Designing a nanobody against a DUF4440 domain-containing protein

How do you hold on to a surface that offers so little to hold? Our target, a DUF4440 domain-containing protein from Microbacteriaceae, presents a helical patch of alanines and other nonpolar residues, with a few charges nearby. Those side chains cannot form hydrogen bonds, so a binder has to match their shape while accommodating their polar neighbours.

Here is the target: MWDDDADRYAVVVAAEIALLSSEVRTDADRVQALLAPDFAEIGASGRRWLRTETVVELSNEDSRAVPETADWLFNELSPGIVLVNYRLIAEGRESRRSSIWQLSDSGPVLRFHQGTVIPG

And here is the starting nanobody: QVQLVESGGSLVQPGGSLRLSCAASGRTSSLDAMGWFRQAPGKEREFVAAIYLVANYMNYADSAKGRFTLSRDNTKNTVYLQMNSLKPDDTAVYYCAASLPIANVRRPELYDYWGQGTQVTVSS

Every structure and outcome here is a model's prediction, not an experimental result. Numbering runs sequentially along each chain, with no antibody scheme. At each step, a script changes the best design so far, which we call the reference.

Step 1. We begin with N59Q, in the binder's CDR2, which is predicted to stabilize the complex. Asn59 packs against target Ala10 and hydrogen-bonds to the backbone of target Asp7. Glutamine, one carbon longer, keeps the packing but loses that bond, so the contacts do not explain the gain. This variant becomes the reference.

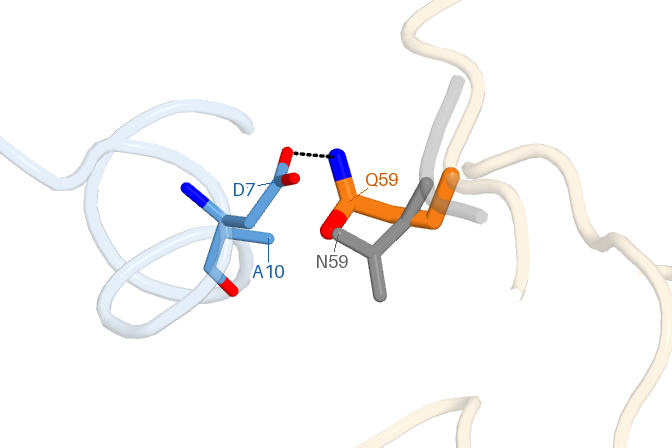
N59Q beside target Asp7 and Ala10, with the old side chain gray, the new one orange and target residues blue. Dashes in these pictures mark polar contacts in a single prediction; the text goes by what most predictions agree on, which may be fewer bonds.

Step 2. Next come Y52D in CDR2 and I102L in CDR3, giving a far weaker predicted binder. In the reference, Tyr52 lies against target Ala10, Val11 and Ala14, while Ile102 grazes target Val11 and Gly107. The variant has no reliable placement. A short carboxylate on that nonpolar patch is the likely problem, though we cannot separate the changes.

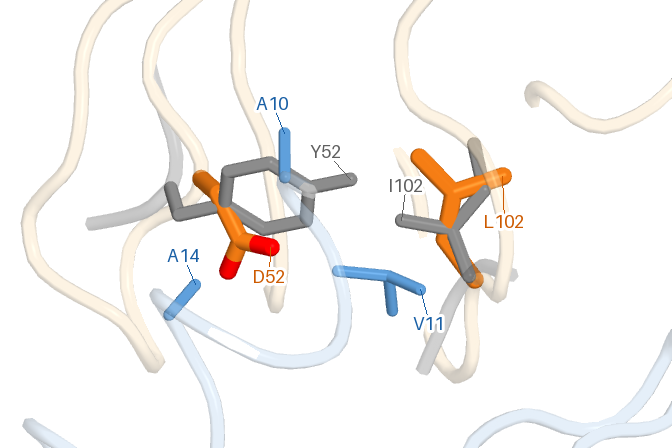
Y52D and I102L, overlaid on the reference pose, with target Ala10, Val11 and Ala14.

Step 3. With A103S and D112N, both in CDR3, the variant behaves in the model much like the reference. Ser103 keeps alanine's packing on target Asp105 and adds a hydrogen bond to the backbone of target Ser104. Binder Tyr52 gains another, to the backbone of target Val11, while position 112 makes no lasting contact either way. New bonds may merely replace bonds to water. We keep the reference.

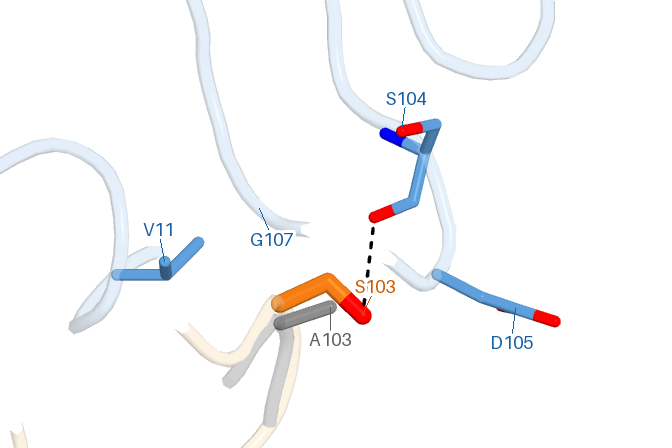
A103S with target Val11, Ser104, Asp105 and Gly107.

Step 4. Make Y52F, and the binder is expected to grip about as tightly as the reference. Phenylalanine covers target Ala10, Val11 and Ala14 just as tyrosine does, suggesting that the ring suffices in this design. Tyrosine stays.

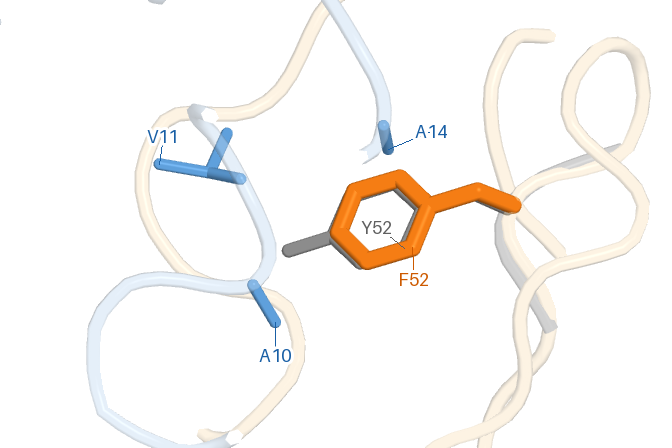
Y52F with target Ala10, Val11 and Ala14.

Step 5. Y52E with A103V is predicted to destabilize the complex severely. The model no longer settles on a pose, so neither Tyr52's helix packing nor Ala103's contact with target Asp105 has a dependable replacement. Again, an acid probably suits the nonpolar patch poorly, although the branched valine may contribute.

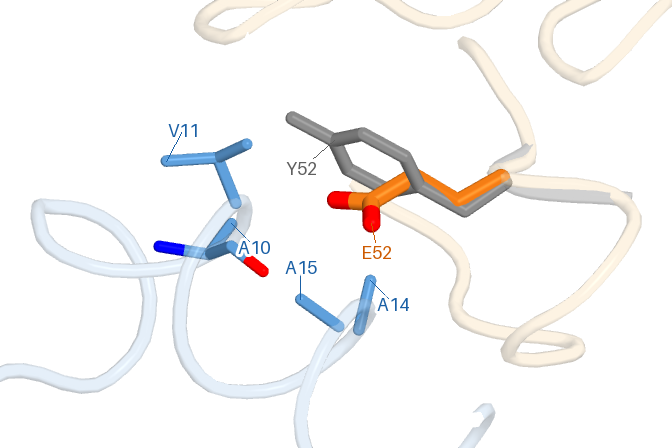
Y52E, overlaid on the reference pose, with target Ala10, Val11, Ala14 and Ala15.

Step 6. Now we build V54Y, A55S, Y57F and I102L together, and the computed binding is much weaker. The first three alter CDR2's nonpolar footprint: Val54 on target Ala18 and Val24, Ala55 on Ala14 and Ile17, and Tyr57 on Ala10, Val13 and Ala14. No trustworthy pose emerges. Added bulk at 54 or polarity at 55 could spoil the fit, but no single change can be blamed.

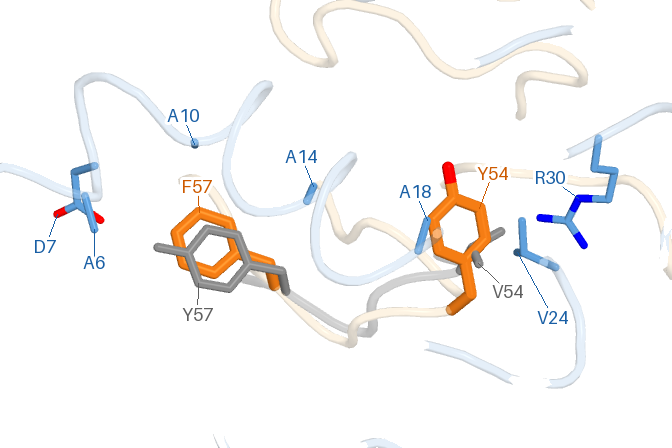
V54Y and Y57F with target Ala6, Asp7, Ala10, Ala14, Ala18, Val24 and Arg30.

Step 7. The R106F variant, altered in CDR3, is modelled as an equivalent binder. Arg106 only brushes target Asp7, and phenylalanine finds no steady partner. Elsewhere, binder Tyr57 gains packing on target Ala6 and hydrogen bonds to the backbone of Ala6 and Asp7, while framework Lys65 loses its salt bridge to Asp7. These shifts may cancel, and the reference stands.

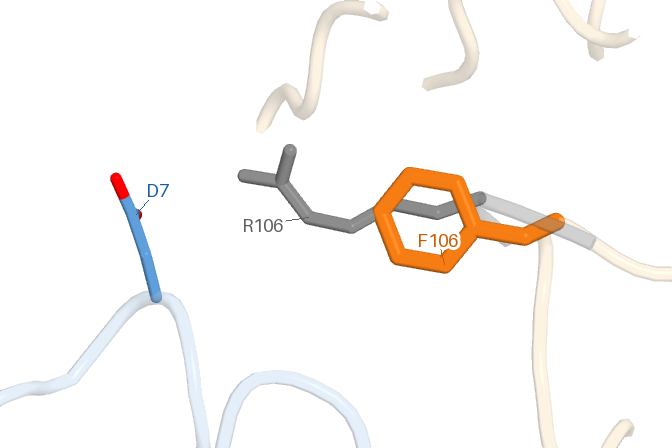
R106F with target Asp7.

Step 8. Once N56D and M58A are made in CDR2, the predicted grip tightens. Neither position holds the target, before or after. Instead, binder Asp32 in CDR1 gains a salt bridge to target Arg30, and Tyr57 gains hydrogen bonds to target Asp7 and the Ala6 backbone. Tyr52 loses its packing on target Val11, and Lys65 its bridge to Asp7. Perhaps the pair reseats the loop. We carry both changes forward.

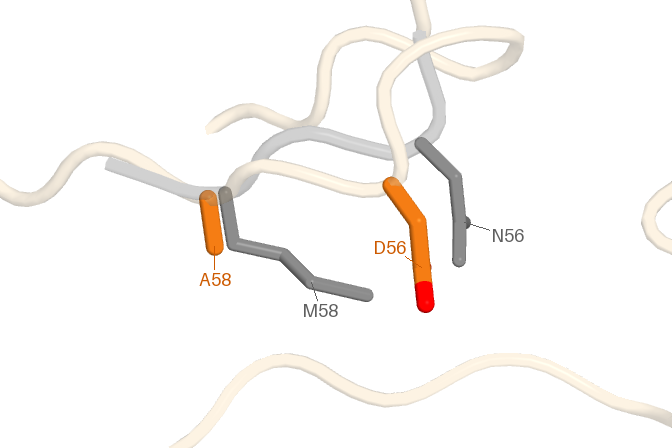
N56D and M58A, with no target residue near enough to be drawn.

Step 9. The predicted outcome of V54E is a greatly destabilized complex. Valine rests against target Ala18 and Val24, whereas glutamate leaves the binder without a credible pose. This change comes alone, so the lesson is clearer: the spot seems to favor a compact hydrophobe over a longer, charged side chain that is costly to strip of water.

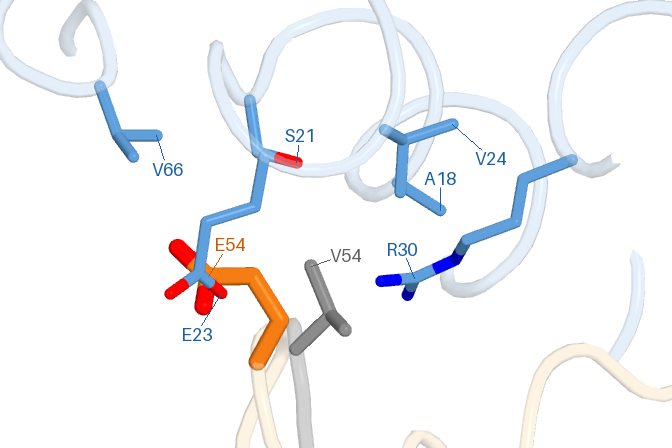
V54E with target Ala18, Ser21, Glu23, Val24, Arg30 and Val66.

Step 10. We combine Y57L in CDR2 with R106K, L110K and D112N in CDR3, and get a stronger predicted binder. Leu57 keeps tyrosine's packing on target Ala10 and Val13 but gives up its contacts with Ala6 and Asp7. Where Leu110 skims target Asp105, Lys110 hydrogen-bonds to that residue's backbone. Positions 106 and 112 stay out of steady contact, and Tyr52 regains target Val11. Closer helix packing and a more positive CDR3 near Asp105 may both help, but we cannot apportion credit. All four changes enter the reference.

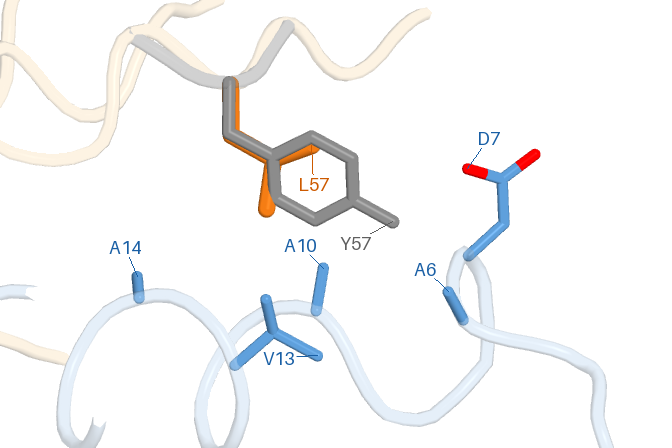
Y57L with target Ala6, Asp7, Ala10, Val13 and Ala14.

Step 11. The variant carrying Y52R, Q59G, A103S and R107Y behaves as a badly compromised binder in the model, with no dependable pose. It swaps the ring on the target helix for a charge, removes the side chain packing on target Ala10, and forfeits Arg107's salt bridge to target Asp105. Any of these could matter. Ala103, by now, only grazes target Val11.

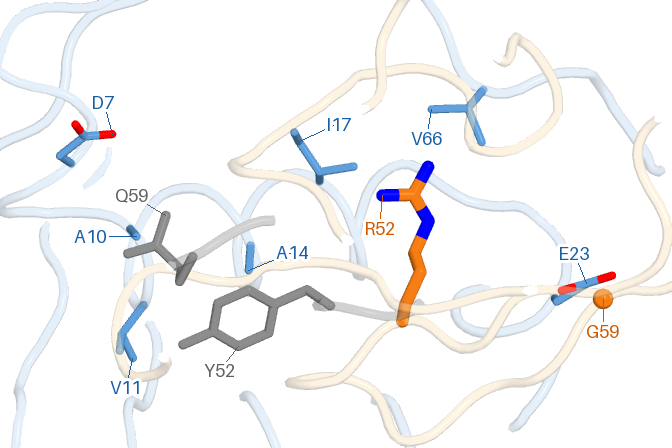
Y52R and Q59G with target Asp7, Ala10, Val11, Ala14, Ile17, Glu23 and Val66.

Step 12. With A103S and V105F in CDR3, the binder is expected to grip far more loosely. Ser103 lightly touches target Val11, as alanine does, plus Gly107 and Pro108. Binder position 105 has no steady target contact with either side chain. The contacts leave the loss unexplained, though the large ring might disturb the loop.

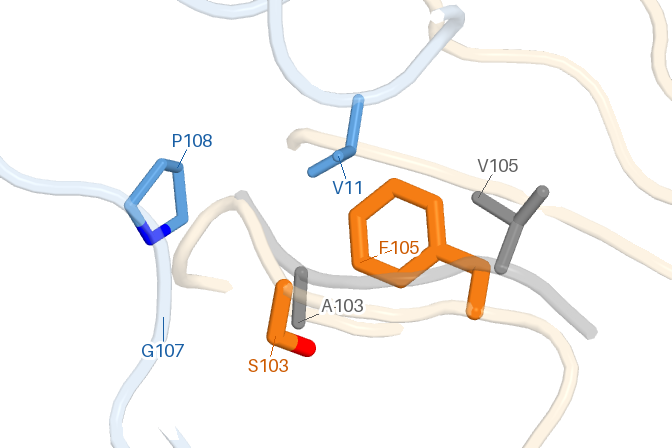
A103S and V105F with target Val11, Gly107 and Pro108.

Step 13. We return to Y52F, now on the current reference, and it is predicted to destabilize the complex sharply. Tyrosine still covers target Ala10, Val11 and Ala14, but phenylalanine yields no reliable pose. Remember that this change is neutral in step 4. The intervening changes may have made the hydroxyl important, although the contacts do not show how.

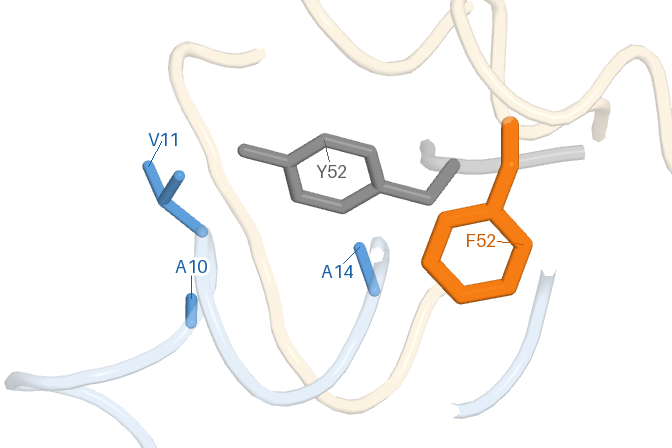
Y52F with target Ala10, Val11 and Ala14.

Step 14. Built alone, A103S gives a predicted binder neither stronger nor weaker. Both small side chains just graze target Val11, and we retain alanine. This points to V105F, alone or in combination with the serine, as the source of the loss in step 12.

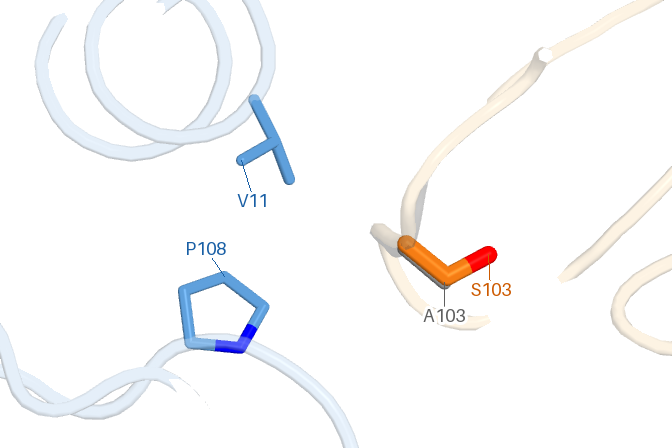
A103S with target Val11 and Pro108.

Step 15. Pairing T28I in CDR1 with Y52F gives a severely compromised binder in the model. Thr28 has no lasting target contact, Tyr52 packs on the helix as before, and the variant cannot be placed with confidence. Y52F alone is enough for such a loss in step 13, so we can say only that isoleucine does not rescue it.

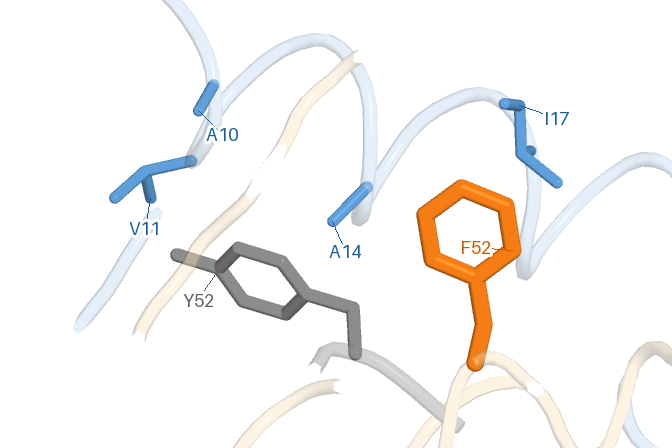
Y52F with target Ala10, Val11, Ala14 and Ile17.

The best design overall is therefore the one from step 10, carrying N56D, Y57L, M58A, N59Q, R106K, L110K and D112N. It is predicted to bind far better than the starting nanobody, with a confidently modelled interface.

Here is its sequence: QVQLVESGGSLVQPGGSLRLSCAASGRTSSLDAMGWFRQAPGKEREFVAAIYLVADLAQYADSAKGRFTLSRDNTKNTVYLQMNSLKPDDTAVYYCAASLPIANVKRPEKYNYWGQGTQVTVSS

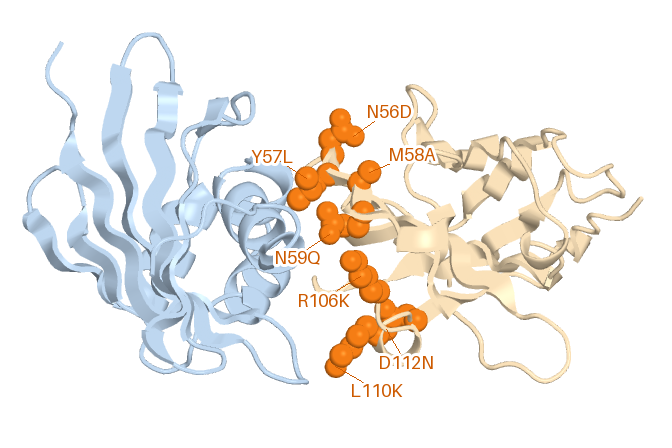
The final complex, with the target pale blue, the binder pale orange and side chains that differ from the start as orange spheres.

So what does this target want? The predictions favor a largely nonpolar CDR2 face along its helix. That means tyrosine at 52 over target Ala10, Val11 and Ala14, a compact valine at 54 against Ala18 and Val24, and alanine at 55 against Ala14 and Ile17. Leu57 covers target Ala10 and Val13, and glutamine is preferred to asparagine at 59, beside Ala10. From CDR3, Ile102 extends the packing to target Ala15, Leu34 and Pro108.

Around that core, the favored design places complementary charges. Binder Asp32 pairs with target Arg30, while Arg107 and Lys110 engage the side chain and backbone, respectively, of target Asp105. Binder position 103 accepts alanine or serine.

The predictions argue against glutamate at 54 and, less directly because other changes come along, against charge at 52 and a bulky ring at 54 or 105. They also warn against assuming that a conservative change stays harmless: phenylalanine at 52 is tolerated in an early design, but not in the final one.